# A nanobody against inorganic diphosphatase

The starting design is a nanobody that sits with its CDR loops across a patch of strands and loops on inorganic diphosphatase, the enzyme that hydrolyses pyrophosphate. Every structure and binding outcome here is computed, not measured.

Target: MNAIPSVVHPWHDISIGDNAPDLINCVIEIPKSCKVKYELDKKTGLLRVDRILSSPLSYPANYGFIPRTYGQDNDPLDALVLMQEEVAPLSVLRVRPIGVLLMLDQGEVDDKIICVHADDPHFRHYSHIDQIPKHNLVELKMQVLYYYFH

Starting nanobody: QVQLQESGGGLVQAGGSLRLSCAASERLGGFWSMGWFRQAPGREREFLAQIYITIRFTYYAESVKDRTTISRDNAKNTVYLEMNNLNADDTGIYFCAARKGFFRFSDETPLYWGQGTQVTVSS

Predicted structure:
Amino acid sequence: MNAIPSVVHPWHDISIGDNAPDLINCVIEIPKSCKVKYELDKKTGLLRVDRILSSPLSYPANYGFIPRTYGQDNDPLDALVLMQEEVAPLSVLRVRPIGVLLMLDQGEVDDKIICVHADDPHFRHYSHIDQIPKHNLVELKMQVLYYYFH
Amino acid sequence: QVQLQESGGGLVQAGGSLRLSCAASERLGGFWSMGWFRQAPGREREFLAQIYITIRFTYYAESVKDRTTISRDNAKNTVYLEMNNLNADDTGIYFCAARKGFFRFSDETPLYWGQGTQVTVSS
């Protein structure tokens, strides 16, 4: 990090967490139930409003990225956080990664890391994605794909 | 304890290609990465390529990205490195490496290393 930035960049300046990869930080872009598609502006570190979703559907989980990581296309790795409540954009959550939601084979939609909020009493006991009912994962995947294409 | 075994090294003519294999002693799950480094005589070990095992993402060193491909065969716990258009500067010992986590190997040193396999490029 270069000396004296006046603005914290949530991708570059937030630690991934001292107990990575077992417990990590996730920065939220789009809250659960939100109809606004926010995305990180990589230059400024602010969230940009990409669009308002035109459907009665809303985001199925808190959605964001893992700081200090790099996926394809020089973007951070994406995460969906399973927990009971929505949280504000740019919130930092302590999460446990439990698996990966495989999206489309040709890479049109990047795979998503599935995490649980480490401090949510209804979710903190999950340690592997196989512990999540498969129909819930199918519904989650279909909702993410819907928002990507619409 | 993860053990890594490279194979596929040897003598290659300039302009040719290499295909190296790295077998892991056990199945590595979704939050592991595997990758390749090389070390030319008298030089420091150089990162080449990395693959995240489950997320289907790859990362390449800029100097070799145009001619290099990393891939995996999860059924055999094996990762492959293919590199085309070889020249004498590609001569060295090629190492397979692995680490659990999400960081690029340029940011976080791999924890497990293979013994290495010699690649020699003749003119």
């Amino acid at each position: 990090m270069n000396a004296i930035p006046s603005v914290v960049h949530p991708w570059h300046d937030i630690s991934i967490g001292d107990n990575a990869p077992d417990l990590i930080n996730c920065v939220i872009e789009i809250p659960k139930s939100c109809k606004v598609k926010y995305e990180l502006d990589k230059k400024t570190g602010l969230l940009r409003v990409d669009r308002i979703l035109s459907s009665p559907l809303s985001y199925p989980a808190n959605y964001g990225f893992i700081p200090r990581t790099y996926g394809q296309d020089n973007d951070p790795l994406d995460a969906l956080v399973l927990m009971q409540e929505e949280v504000a954009p740019l919130s930092v959550l302590r999460v446990r990664p439990i698996g990966v939601l495989l999206m489309l084979d040709q890479g049109e939609v990047d795979d998503k890391i599935i995490c649980v909020h480490a401090d949510d009493p209804h979710f903190r006991h999950y340690s592997h994605i196989d512990q999540i009912p498969k129909h819930n994962l199918v519904e989650l995947k279909m909702q993410v794909l819907y928002y990507y294409f619409h | 304890q993860v053990q890594l075994q490279e194979s596929g090294g040897g003598l290659v003519q300039a302009g040719g290609s290499l295909r190296l294999s790295c077998a892991a002693s056990e199945r590595l799950g979704g939050f592991w990465s595997m990758g390749w480094f090389r070390q030319a005589p008298g030089r420091e070990r150089e990162f080449l390529a990395q693959i995240y095992i489950t997320i289907r993402f790859t990362y390449y060193a800029e100097s070799v990205k145009d001619r290099t491909t990393i891939s995996r065969d999860n059924a055999k716990n094996t990762v492959y490195l293919e590199m085309n258009n070889l020249n004498a500067d590609d001569t060295g010992i090629y190492f397979c490496a692995a680490r659990k986590g999400f960081f690029r190997f340029s940011d976080e040193t791999p924890l497990y290393w293979g013994q290495g396999t010699q690649v020699t490029v003749s003119s």

Residues are numbered sequentially along each chain, not by an antibody scheme. The nanobody's F31, in CDR1, lies along the target strand from P97 to V100 and reaches I113. In CDR2, Y52 hydrogen-bonds to the backbone of target Y70, I55 meets V100 and I113, R56 forms salt bridges with D105 and D111, and F57 rests against G71, Q72, L77 and D110. In CDR3, K100 pairs with target D22, F102 sits among I16, P21, L77, P97 and I113, and R104 leans on Y70.

Each step makes one or more swaps in the template, the best design so far, and is compared with it.

## The CDR3 pocket and nearby CDR2

The first step is F102→V, and predicted affinity falls. The nanobody's phenylalanine spans a hydrophobic pocket, from target I16 and P21 to L77, P97 and I113. Valine is probably too short to reach all these walls, and the variant has no reliable docked position.

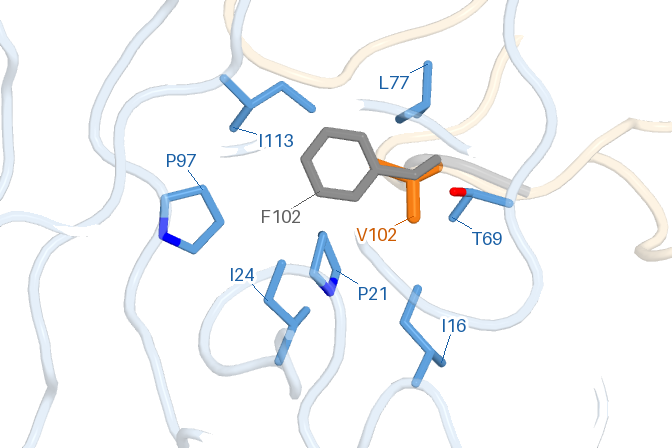
F102→V laid onto the template's pose near target I16, P21, L77 and I113, with the old side chain gray, the new one orange and the target's residues blue. Here and below, any dashes link polar atoms that lie close in one sampled model; some don't hold up in repeat predictions, and the text doesn't count them.

With T54→K in CDR2, predicted affinity falls sharply. The threonine only grazes target V100, L102 and D111, and the lysine variant cannot be placed with confidence. A long, charged side chain may be hard to fit beside the two hydrophobic residues, even with an aspartate nearby.

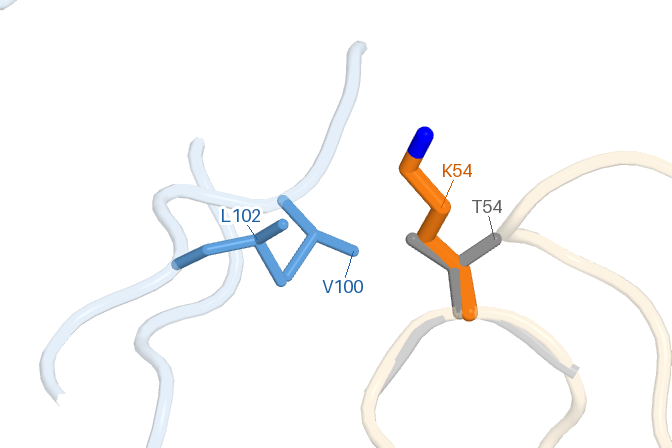
T54→K beside target V100 and L102.

F102→Y brings a large fall in predicted affinity. The ring is kept, yet the binding mode becomes uncertain. The added hydroxyl would plausibly be crowded, or buried without a partner, among the target's nonpolar side chains.

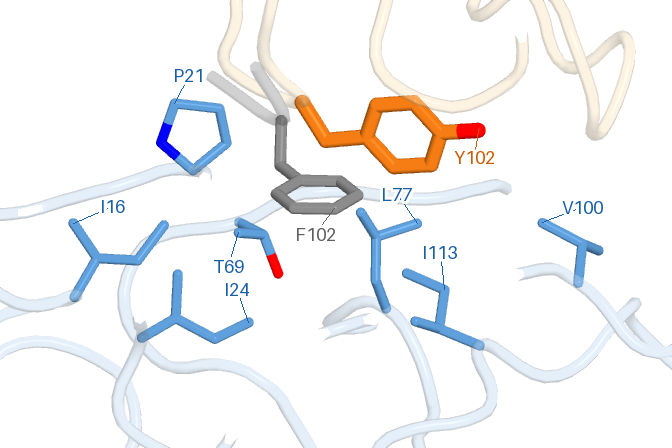
F102→Y overlaid on the template's pose, near target I16, P21, T69, L77 and I113.

Next comes F102→I, which lowers predicted affinity. Isoleucine suits the pocket's greasy character but gives no dependable pose, suggesting that a branched chain cannot stand in for the flat ring.

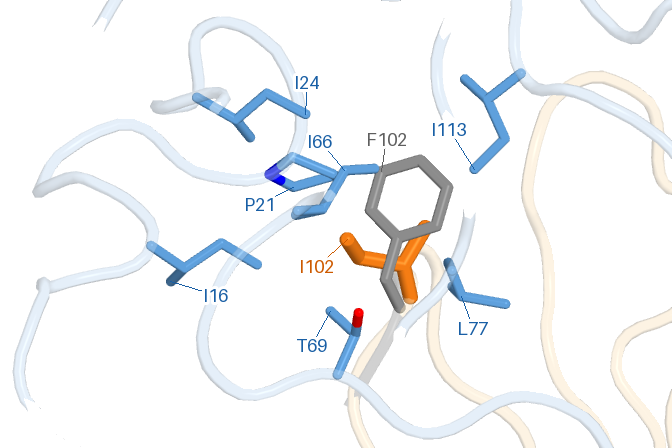
F102→I overlaid on the template's pose, among target I16, P21, I24, L77 and I113.

For F102→L, predicted affinity drops steeply. Leucine also leaves the docking unresolved, so hydrophobicity alone seems insufficient. The contacts do not say why it costs more than valine or isoleucine.

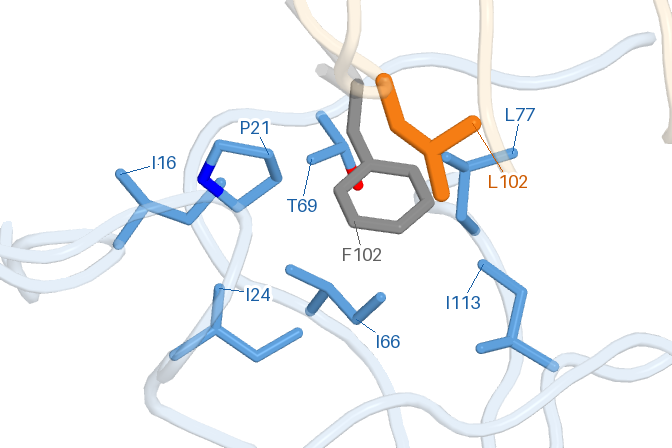
F102→L overlaid on the template's pose, among target I16, P21, I24, L77 and I113.

## CDR1 and the flanks of CDR3

G30→S raises predicted affinity and becomes part of the template. The CDR1 glycine has no consistent contact, while serine just brushes target V100. Elsewhere, the nanobody's Y52 loses its hydrogen bond to target Y70. That exchange hardly explains a gain, though serine may restrain the loop that presents F31.

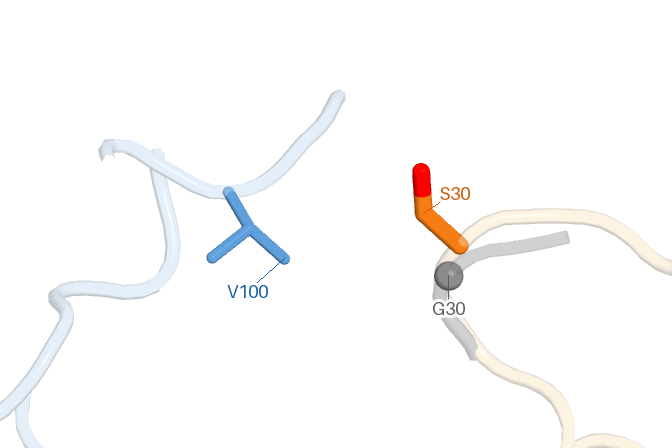
G30→S next to target V100.

After L111→G, predicted affinity falls a long way. This leucine near the end of the nanobody's CDR3 makes no lasting contact with the target, yet the variant has no settled pose. The effect is presumably indirect, through the shape of the loop.

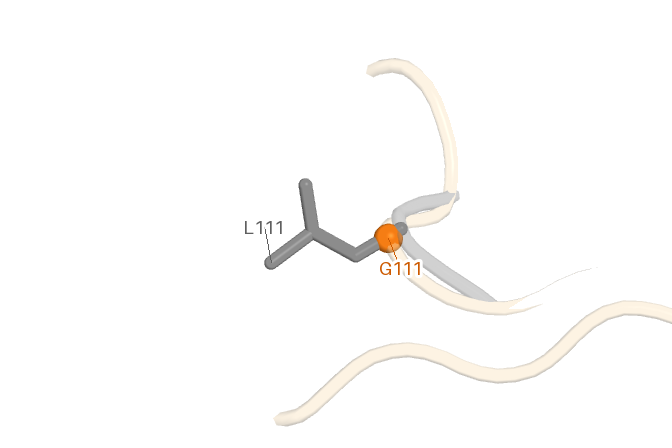
L111→G overlaid on the template's pose, with no target residue close enough to draw.

The swap F31→I sends predicted affinity sharply down. In the template, the ring lies over target P97, I98, G99 and I113, whereas the isoleucine variant docks unreliably. Glycine leaves the strand's backbone exposed, a surface that a flat ring probably covers better than a branched chain.

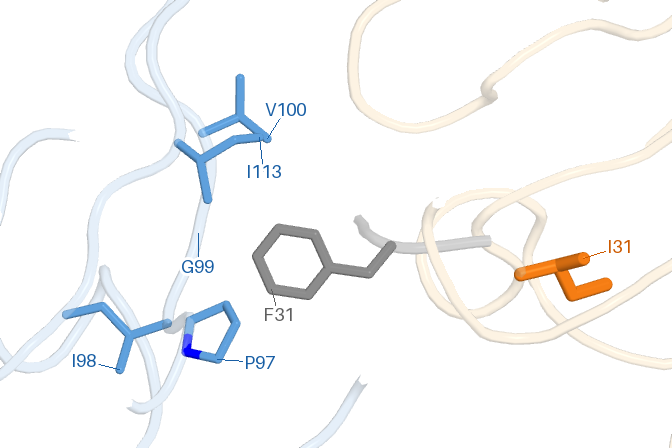
F31→I overlaid on the template's pose, along target P97 to V100 and I113.

With R99→A, at the start of CDR3, predicted affinity falls heavily. The nanobody's arginine has no persistent partner on the target, so no lost contact accounts for the variant's uncertain placement.

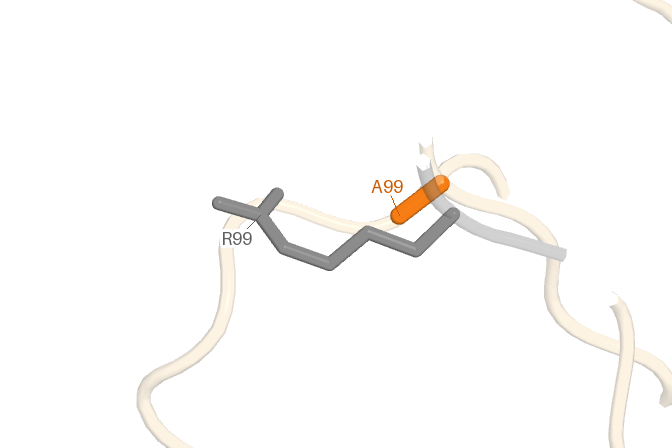
R99→A, with no target residue close enough to draw.

The next step combines R99→A/L111→G, and predicted affinity rises, so both enter the template. Neither position engages the target steadily before or after, and the nanobody's F103 loses its contact with target I16, which leaves the gain unexplained at the interface. Each swap alone is strongly unfavorable in this same background. The two positions flank CDR3, so perhaps trimming both permits a loop arrangement that trimming just one does not.

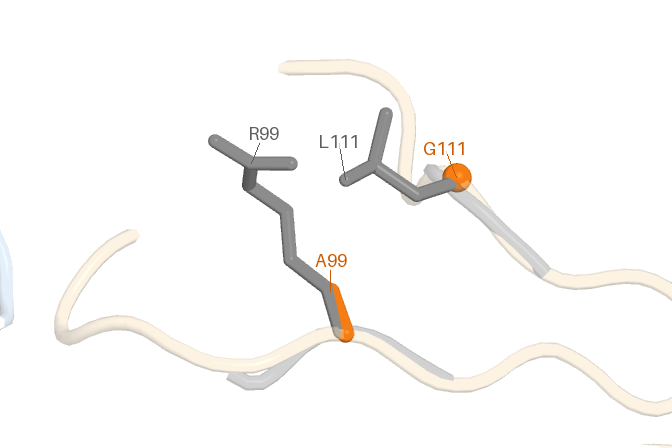
R99→A/L111→G, with no target residue close enough to draw.

## The pocket, the strand and the Y70 loop

F102→L, now made in the updated template, gives a large drop in predicted affinity. Phenylalanine still touches target I16, P21, L77, P97 and I113, and leucine again yields no trustworthy pose. The altered CDR3 flanks apparently leave the pocket's preference intact.

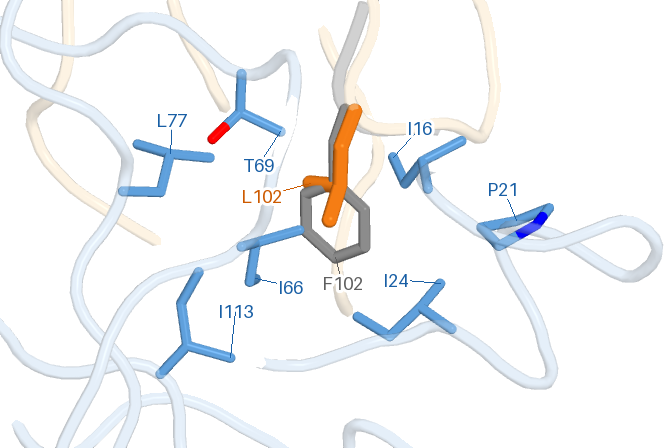
F102→L among target I16, P21, I24, L77 and I113.

With Y52→R in CDR2, predicted affinity rises, and the arginine is carried forward. By now the tyrosine only skims target L77. Arginine lies against that leucine and restores a hydrogen bond to the backbone of target Y70. Its long stem and hydrogen-donating tip seem well matched to a hydrophobic side chain beside an exposed carbonyl. The nanobody's F31 also regains target V100, while R56 lets go of L102 and F57 loses Q72 and L77.

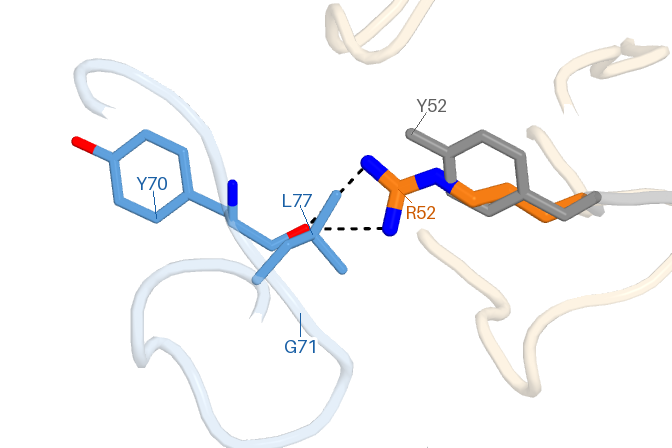
Y52→R beside target Y70, G71 and L77.

The double swap F31→Y/F102→Y lowers predicted affinity greatly. In the template, F31 covers the target strand and F102 fills the pocket, now reaching target I24 too. With a hydroxyl on each ring, no convincing complex emerges. F102→Y was already costly alone, so the effect of F31→Y cannot be separated out.

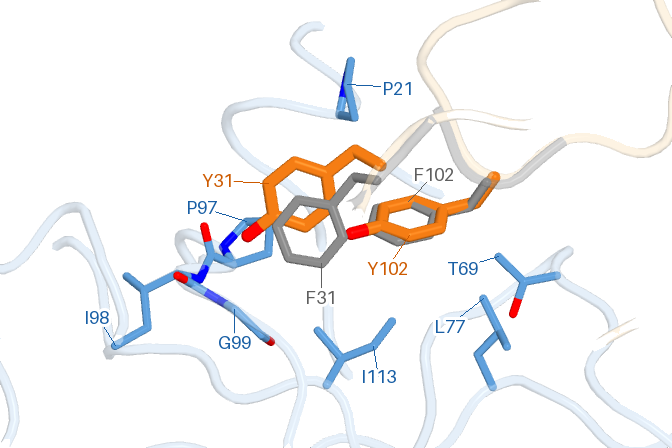
F31→Y/F102→Y near target P21, T69, L77, P97 to G99 and I113.

Under F102→V, predicted affinity falls steeply against this template. The ring's contacts, from target I16 and I24 across to I113, give way to an ill-defined pose, again consistent with an underfilled pocket.

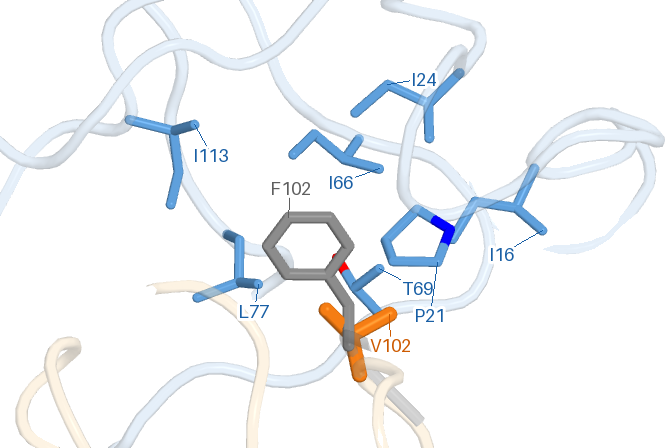
F102→V among target I16, P21, I24, L77 and I113.

F102→S also produces a large fall in predicted affinity. Serine is small and polar, offering little to the pocket's prolines, isoleucines and leucine, and the nanobody's position is left in doubt.

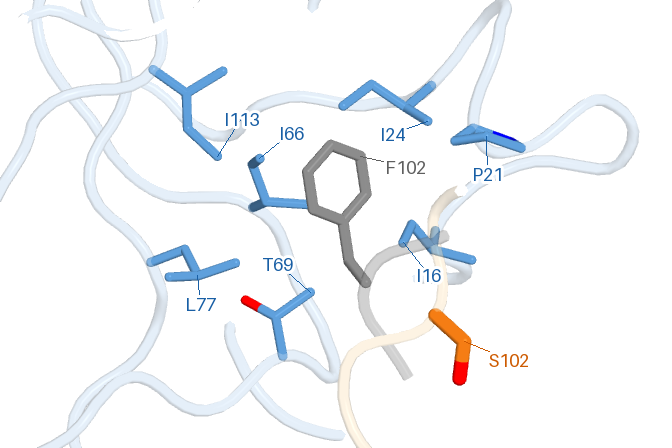
F102→S overlaid on the template's pose, among target I16, P21, I24, L77 and I113.

With F57→Q in CDR2, predicted affinity falls sharply, and the template keeps its phenylalanine. The ring touches only target G71, whereas glutamine touches both G71 and Q72. The nanobody's R56 gains a hydrogen bond to the backbone of target L104 and a salt bridge with D105, and F102 gains I66, while F31 loses V100. These mostly added contacts do not explain the fall. The ring may cover the glycine or support CDR2 better than a flexible amide can.

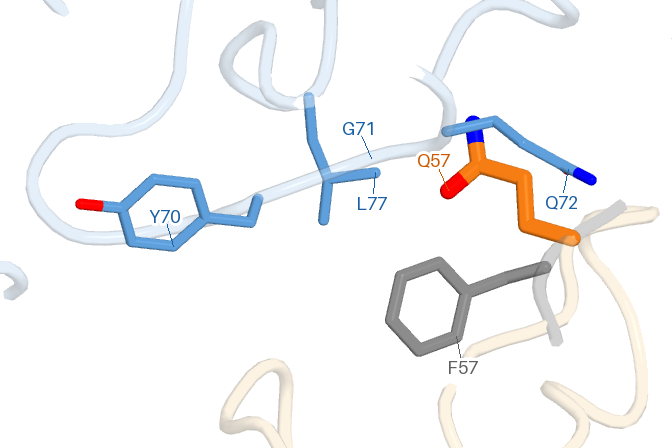
F57→Q beside target Y70, G71, Q72 and L77.

## The whole interface

The best design carries G30→S/Y52→R/R99→A/L111→G. Its predicted affinity is far above that of the start, and its interface is modelled with confidence.

Final nanobody: QVQLQESGGGLVQAGGSLRLSCAASERLGSFWSMGWFRQAPGREREFLAQIRITIRFTYYAESVKDRTTISRDNAKNTVYLEMNNLNADDTGIYFCAAAKGFFRFSDETPGYWGQGTQVTVSS

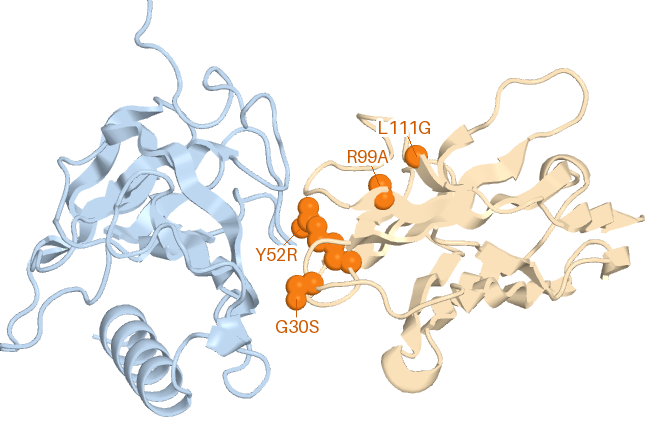
The final complex, with the target pale blue, the nanobody pale orange and the side chains that differ from the start as orange spheres.

The predictions favor phenylalanine at three nanobody positions: 102 in the pocket of target I16, P21, I24, L77, P97 and I113, 31 along the strand from P97 to V100, and 57 against G71. At 52 they favor arginine over tyrosine, linking the backbone of target Y70 with L77.

Other nanobody residues complete the modelled interface. T54 and I55 cover target V100, and T58 makes a backbone hydrogen bond to Q72. R56 pairs with D111 and bonds to the backbone of M103, G107 and V109, while K100 pairs with D22 and R104 rests on Y70. Of these positions, only 54 is probed by a swap.

At the periphery, the predictions prefer serine to glycine at 30, and support alanine at 99 and glycine at 111 only as a pair. They argue against aliphatic or hydroxyl-bearing replacements at 102, isoleucine at 31, lysine at 54 and glutamine at 57.